# A minibinder against RuvC, one mutant at a time

The starting design is a 78-residue minibinder that rests its first and third helices against bacterial RuvC, the crossover junction endodeoxyribonuclease.

Target: MIILGIDPGTRIAGYGLIKKKSGQVIHIDNGIIDCQKIETLPGKLEHIFKSVQKLISQFHPTILAIEDIFYAKNVQSTVKLAHTRGIVILAAQMNGLEVHEISPLEVKKAVVGYGRAEKTQVQQMIKLLLKLPQIAEENASDALAVAVCVANSLRPILEKSN

Starting design: QLQDVPNEFMRLNGLSSKAETAEEMEELLELRRRLMRRIRRYIEEAEDEEEREEYEQLFEFAKFAYRNLQDEYEELKQ

Computed backbone of the complex, before any changes:
Amino acid sequence: MIILGIDPGTRIAGYGLIKKKSGQVIHIDNGIIDCQKIETLPGKLEHIFKSVQKLISQFHPTILAIEDIFYAKNVQSTVKLAHTRGIVILAAQMNGLEVHEISPLEVKKAVVGYGRAEKTQVQQMIKLLLKLPQIAEENASDALAVAVCVANSLRPILEKSN
Amino acid sequence: QLQDVPNEFMRLNGLSSKAETAEEMEELLELRRRLMRRIRRYIEEAEDEEEREEYEQLFEFAKFAYRNLQDEYEELKQ
């Protein structure tokens, strides 16, 4: 079972790919979708959509993991995030992925074991769990954490032997 | 069968978030103590300094998670 995590953003989005096998999470890949040189929102949305489709076609995930939308103090930022998030969900739906939405609190509890954890603690635990040579880029690390949280919430499909 | 300690830590986090009874929490507290003992053994037996430091960090995460579950357990008993 392969899980695609996405950390949506209009400047830089993060992605993480993990495999769940026999109750363990295994790193496949991670990186960013860089929109910084794209000036228009429609152009950014097109780039994100195509990038997600490319990841799906390359890695064949069956699940999209993405954070729930949360209240932000800046209305414009919230709206831009919602656009980006919607495009990612659409790409997943069109390719038959199950969409799993989780809260920031759930991510922290799953990865570090308590909800008041700092982002840096989550990033450090992701490095340890996935055996990364160094802490991943912030957006990529956040995407991996979302994927790991969803993986940890799934029941084993295979037997409980060994 | 060898289990990955970070993966066991994650499994216990998931189980702890779903625990509803004092008996479930008592069982999970024991499992977390066992995990902490396993991590301590890995620290003692590690020949690689970088690996030892990573297990020491994981022990700190396990200790904080244990303390949080212990606090929840005591609140449930009230």

On binder helix 1, Met10 sits among target Ala110, Val111, Leu129, Val148 and Asn152, while Asn7 and Asn13 hydrogen-bond to the target's backbone. Helix 3 covers target Tyr114, Met125 and Leu128. All structures and binding effects here are computed, and none is measured. Each mutant is compared with the parent sequence, meaning the best design up to that point.

## Helix 1 and the target's backbone

Q: Binder Arg11 grazes target Asn152, and Asn13 bonds to target Ala110's backbone. Does R11Q/N13D hurt or help predicted binding?

A: It hurts greatly. Gln11 bonds to target Gly23's backbone, and Asp13 moves its bond to target Gly113. Aspartate lacks asparagine's hydrogen-bond donor, which may contribute.

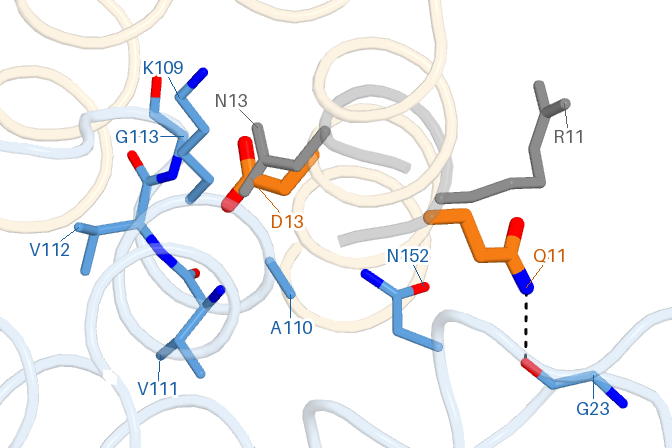
R11Q/N13D near target Gly23, Ala110 and Gly113, with old side chains gray, new ones orange and target residues blue. Dashes in these pictures mark polar contacts in a single prediction; some don't hold up in repeat predictions, and the text doesn't count them.

Q: Binder Phe9 lies against target Val112 and Met125, and Asn13 against target Ala110 and Gly113. Is F9L/N13R a gain, loss or wash?

A: A large predicted loss. The mutant cannot be placed reliably on the target, so contacts offer no explanation.

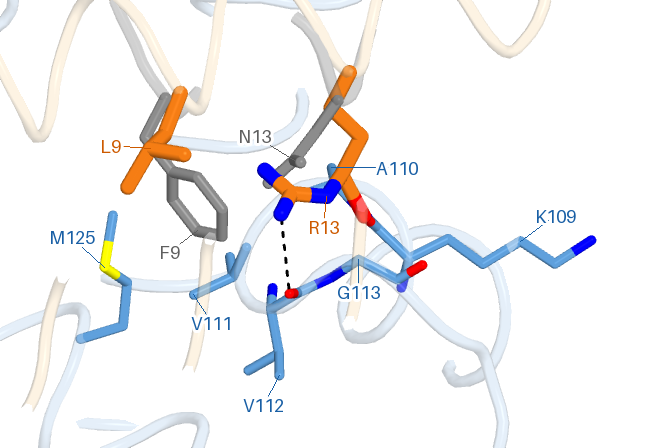
F9L/N13R near target Ala110, Val112 and Met125.

Q: Binder Asn7 touches target Gln24 and bonds to Val25's backbone, while Ala65 skims target Val112 and Gly113. Does N7Y/A65G affect binding?

A: It seems to: predicted binding weakens. Tyr7 keeps the bond and adds target Leu129, but Gly65 has no lasting contact, and helix 3 loses some packing on target Tyr114 and Leu128. Glycine may loosen the helix here.

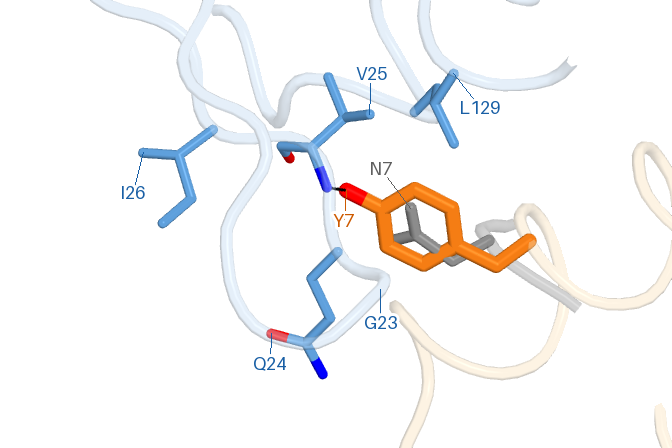
N7Y near target Gln24, Val25 and Leu129.

Q: Binder Asn7 bonds to target Val25, and Met10 occupies the pocket around target Val148. Does N7Q/M10W hurt or help?

A: It helps predicted binding and becomes the parent sequence. Gln7 bonds to the backbones of both target Val25 and Leu129. Trp10 extends to target Gln24, Val25 and Ala151 and bonds to Val148's backbone. The longer amide and the broad ring with its hydrogen-bond donor may both contribute.

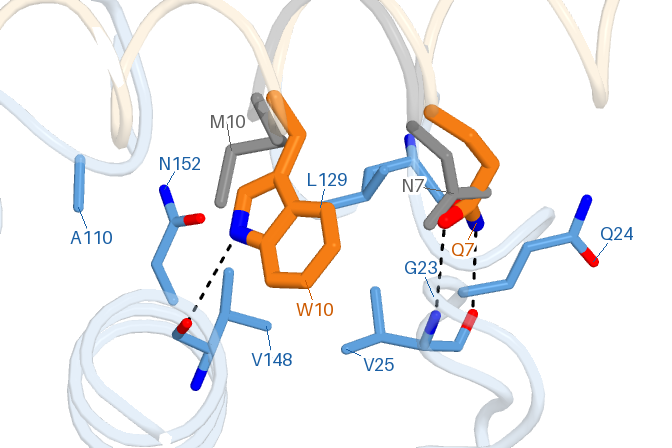
N7Q/M10W near target Val25, Leu129 and Val148.

## The pocket rim and helix 3

Q: Binder Gln7 bridges target Val25 and Leu129, and Ala65 rests on target Gly113. Is Q7E/A65L a gain, loss or wash?

A: A large computed loss. Glu7 gives up target Leu129. Leu65 reaches target Val112 while binder Phe9 loses it, suggesting crowding.

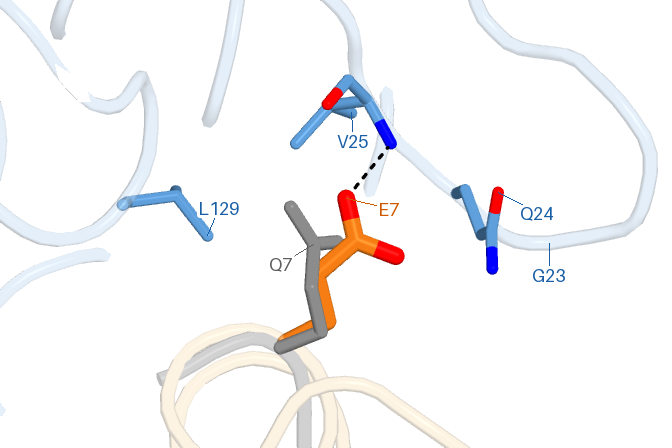
Q7E near target Val25 and Leu129.

Q: Q7K/N68H replaces that bridging glutamine and binder Asn68, which touches target Tyr114. Does it affect binding?

A: It seems to: modelled binding weakens sharply. Lys7 retains only target Gln24, while His68 stays on target Tyr114. The missing backbone bonds are a possible cause, though neither substitution is isolated.

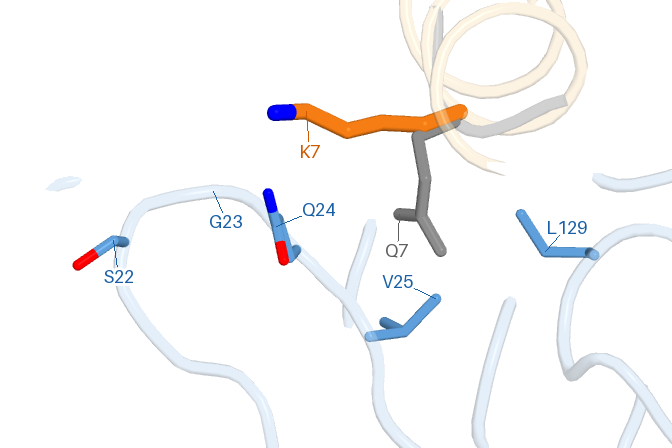
Q7K near target Gln24, Val25 and Leu129.

Q: Binder Gln57 bonds to target Gln124 and touches Leu128, while Asn68 meets target Tyr114. Does Q57R/N68I hurt or help predicted binding?

A: Neither, so the parent sequence stays. Arg57 only brushes target Gln124, and Ile68 keeps target Tyr114. The lost hydrogen bond appears dispensable.

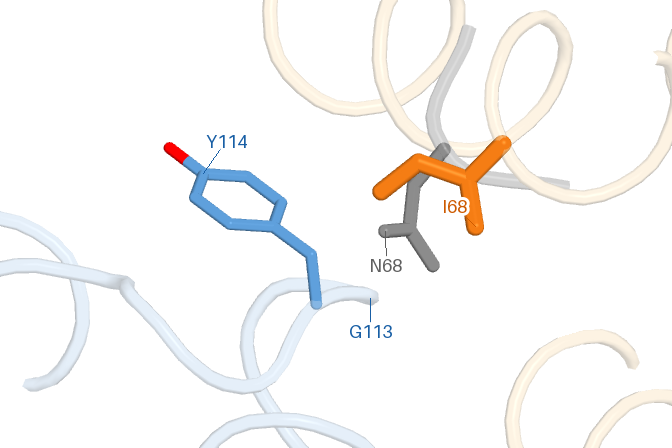
N68I near target Gly113 and Tyr114.

Q: Binder Gln3, Gln57 and Asn68 contact target Lys131, Gln124 and Tyr114, respectively. Is Q3N/Q57L/N68E a gain, loss or wash?

A: A predicted gain, and all three substitutions carry forward. Asn3 has little contact, Leu57 and Glu68 keep those partners, and binder Glu72 gains a salt bridge with target Lys109. Extra negative charge near that lysine may help.

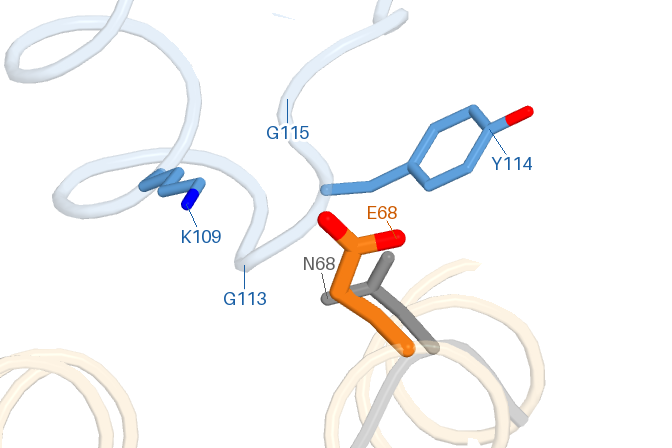
N68E near target Lys109 and Tyr114.

Q: Binder Gln7 bonds to target Val25 and Leu129, and Leu57 leans on target Gln124. Does Q7L/L57E affect binding?

A: It seems to: computed binding weakens. Leu7 cannot make the side-chain bonds, and binder Pro6 and Trp10 lose some packing. Glu57's new bond to target Gln124 apparently does not compensate.

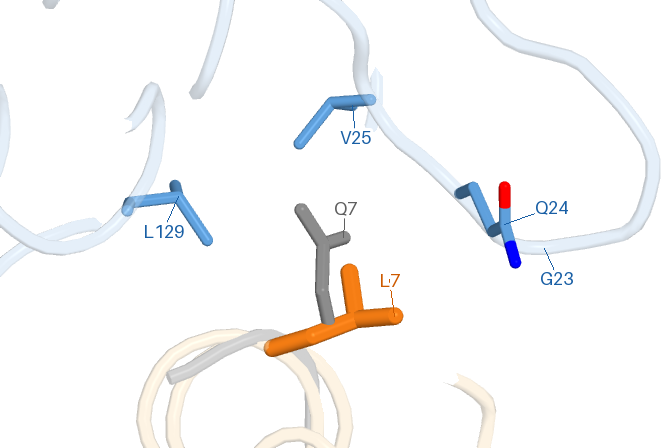
Q7L near target Gln24, Val25 and Leu129.

## Around target Val112, Tyr114 and Met125

Q: Binder Phe9 covers target Val112 and Met125, and Phe64 lies against target Tyr114. Does F9H/F64G hurt or help?

A: It helps predicted binding, giving a new parent sequence. His9 keeps target Met125 and bonds to Val112's backbone. Gly64 hardly reaches target Tyr114, binder Glu60 bonds to target Gln121, and binder Glu72 loses its salt bridge. A polar ring may suit the exposed backbone better than phenylalanine does.

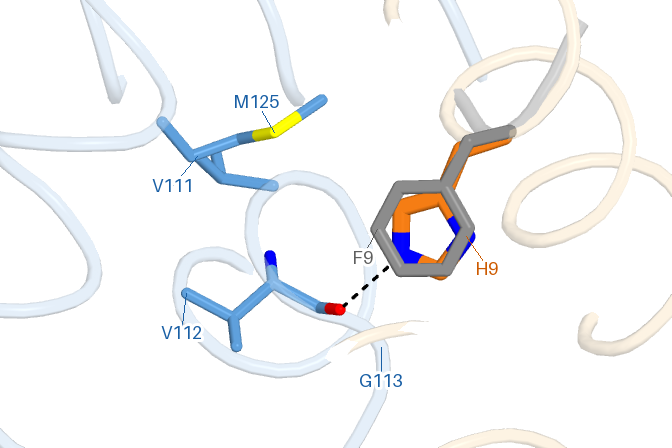
F9H near target Val112 and Met125.

Q: Binder His9 bonds to target Val112, and Ala65 touches target Gly113. Is H9M/A65L a gain, loss or wash?

A: A large predicted loss. Met9 loses the bond and only skims target Met125. Leu65 keeps its contact, but helix 3 loses bonds to target Gly115 and Gln121. Both Leu65 mutants fare badly, so its bulk may share the blame.

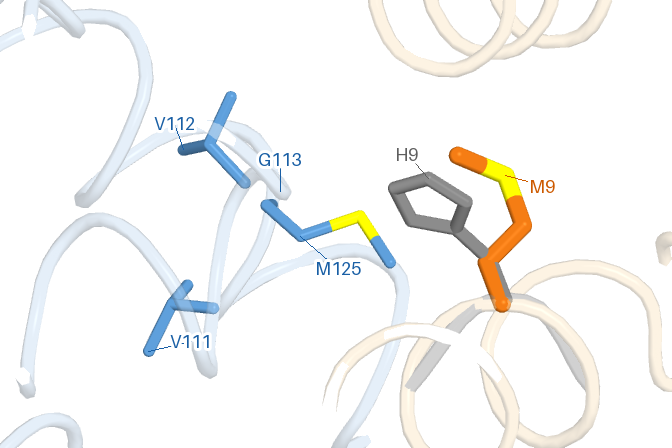
H9M near target Val112 and Met125.

Q: Binder Pro6 touches target Leu128 and Leu129, Trp10 fills the pocket, and Gly64 grazes target Tyr114. Does P6W/W10L/G64F affect binding?

A: It seems to: predicted binding weakens. Trp6 adds target Met125 and Phe64 regains target Tyr114, but Leu10 loses target Gln24, Ala151 and the bond to Val148. An underfilled pocket may outweigh the added packing.

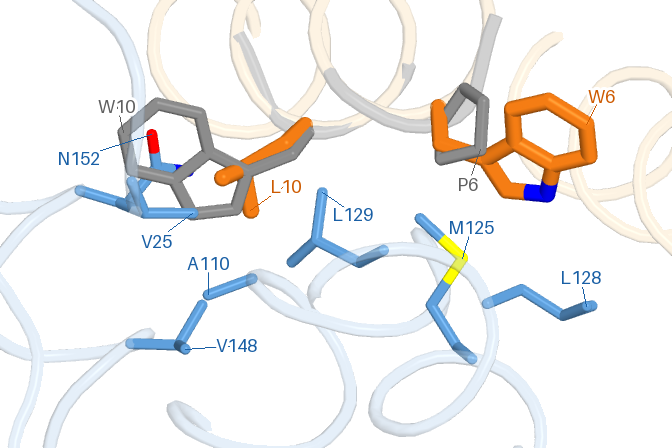
P6W/W10L near target Met125, Leu129 and Val148.

Q: Binder Glu60 bonds to target Gln121, and Glu72 lightly contacts target Lys109. Does E60L/E72S hurt or help predicted binding?

A: Neither, and the parent sequence stays. Leu60 brushes target Tyr114 and Gln121, and Ser72 has no stable partner. Both glutamates appear peripheral.

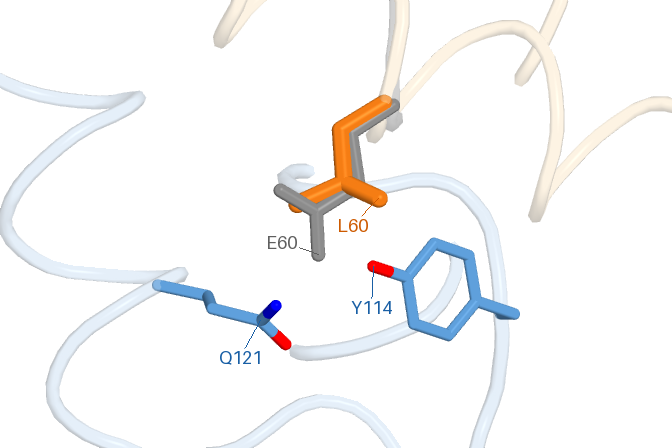
E60L near target Tyr114 and Gln121.

Q: Binder Leu58 sits on target Met125 and Leu128, and Gly64 skims target Tyr114. Is L58Y/G64Y a gain, loss or wash?

A: A large modelled loss. The tyrosines pack against those same residues, but binder Glu54 loses its salt bridge to target Lys127, and the bond to target Gln121 goes too. The bulkier rings may shift helix 3.

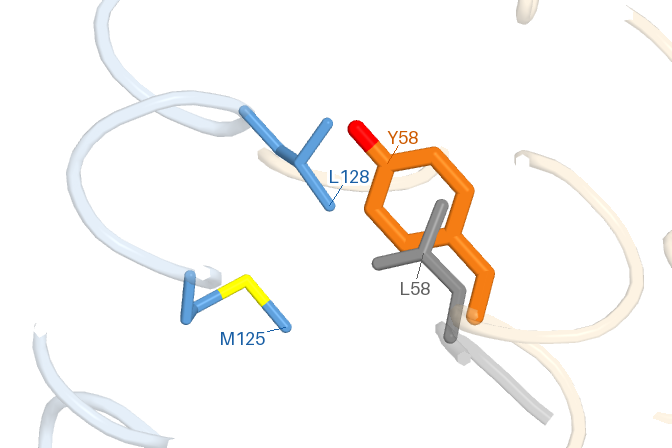
L58Y near target Met125 and Leu128.

Q: Binder Tyr55 makes no lasting target contact, and Glu60 bonds to target Gln121. Does Y55L/E60S affect predicted binding?

A: It doesn't appear to, and neither substitution is kept. Leu55 stays off the interface and Ser60 only grazes target Tyr114, again suggesting that the bond matters little.

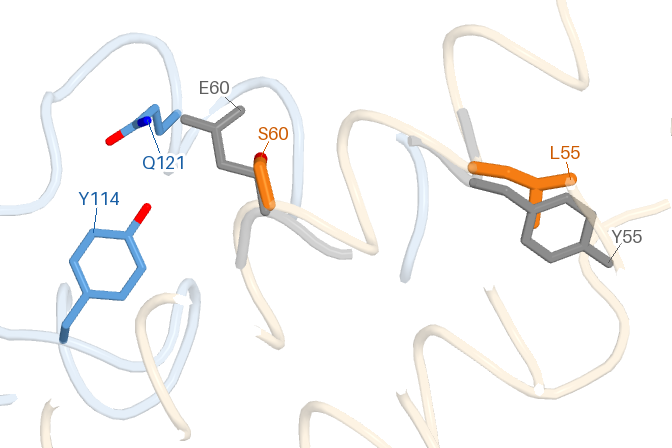
Y55L/E60S shown with target Tyr114 and Gln121.

## Core and rim across both helices

Q: Binder Gln7 bridges target Val25 and Leu129, and Phe61 contacts target Val112, Gln121 and Met125. Does Q7E/F61S hurt or help?

A: It hurts predicted binding. Glu7 loses the backbone bonds, Ser61 loses target Gln121, and binder His9 leaves target Met125. Serine is probably too small and polar for this patch, though Glu7 may also be responsible.

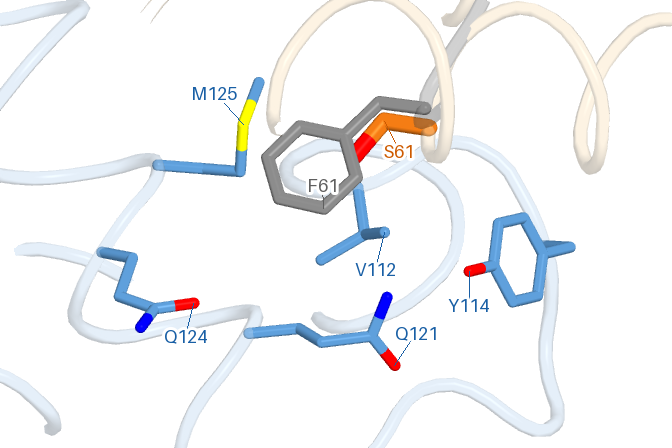
F61S near target Val112, Gln121 and Met125.

Q: Q7F/W10Y/F61L changes the same two binder residues plus Trp10, which bonds to target Val148. Is it a gain, loss or wash?

A: A predicted wash, so the parent sequence stays. Phe7 lies on target Gly23 and Gln24 without hydrogen bonds. Tyr10 bonds to the backbones of target Val148 and Asn152, and Leu61 keeps its predecessor's partners. These contacts may offset losing the glutamine bridge.

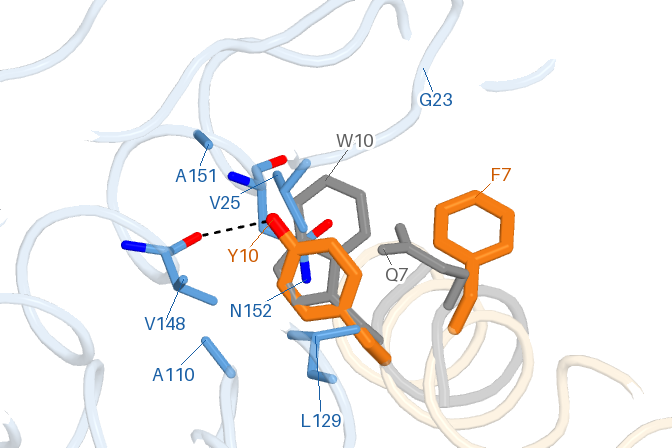
Q7F/W10Y near target Gly23, Val148 and Asn152.

## The whole interface

The best design carries Q3N/N7Q/F9H/M10W/Q57L/F64G/N68E. It is predicted to bind far better than the start, with a confidently modelled interface.

Final design: QLNDVPQEHWRLNGLSSKAETAEEMEELLELRRRLMRRIRRYIEEAEDEEEREEYELLFEFAKGAYRELQDEYEELKQ

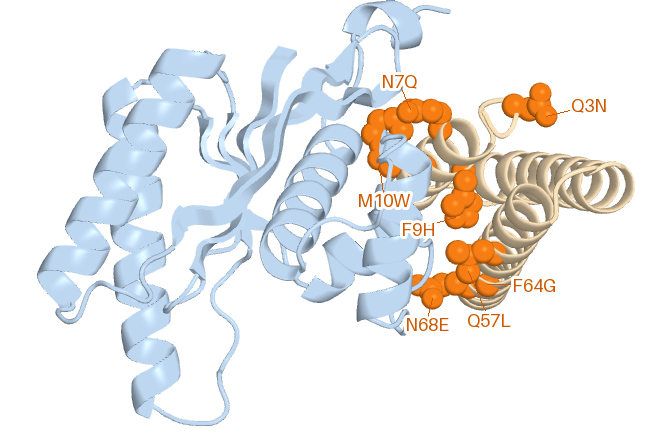
The final complex, with the target pale blue, the binder pale orange and side chains that differ from the start as orange spheres.

On binder helix 1, the predictions favor side chains that both pack and bond to the target's backbone: Gln7, His9, Trp10 and Asn13. Position 10 seems to want a large ring with a hydrogen-bond donor, and tyrosine is tolerated there alongside Phe7 and Leu61.

On helix 3, they favor hydrophobic Leu58 and Phe61 over target Met125, small residues at 64 and 65, and Glu68, which in the final design forms a salt bridge with target Lys109. Binder positions 55, 60 and 72 appear forgiving.

The predictions disfavor charge at binder positions 7 and 13, leucine or methionine at 9, leucine at 10, tyrosine at 58, serine at 61, and either glycine or leucine at 65. Each preference is an inference, since every mutant combines substitutions.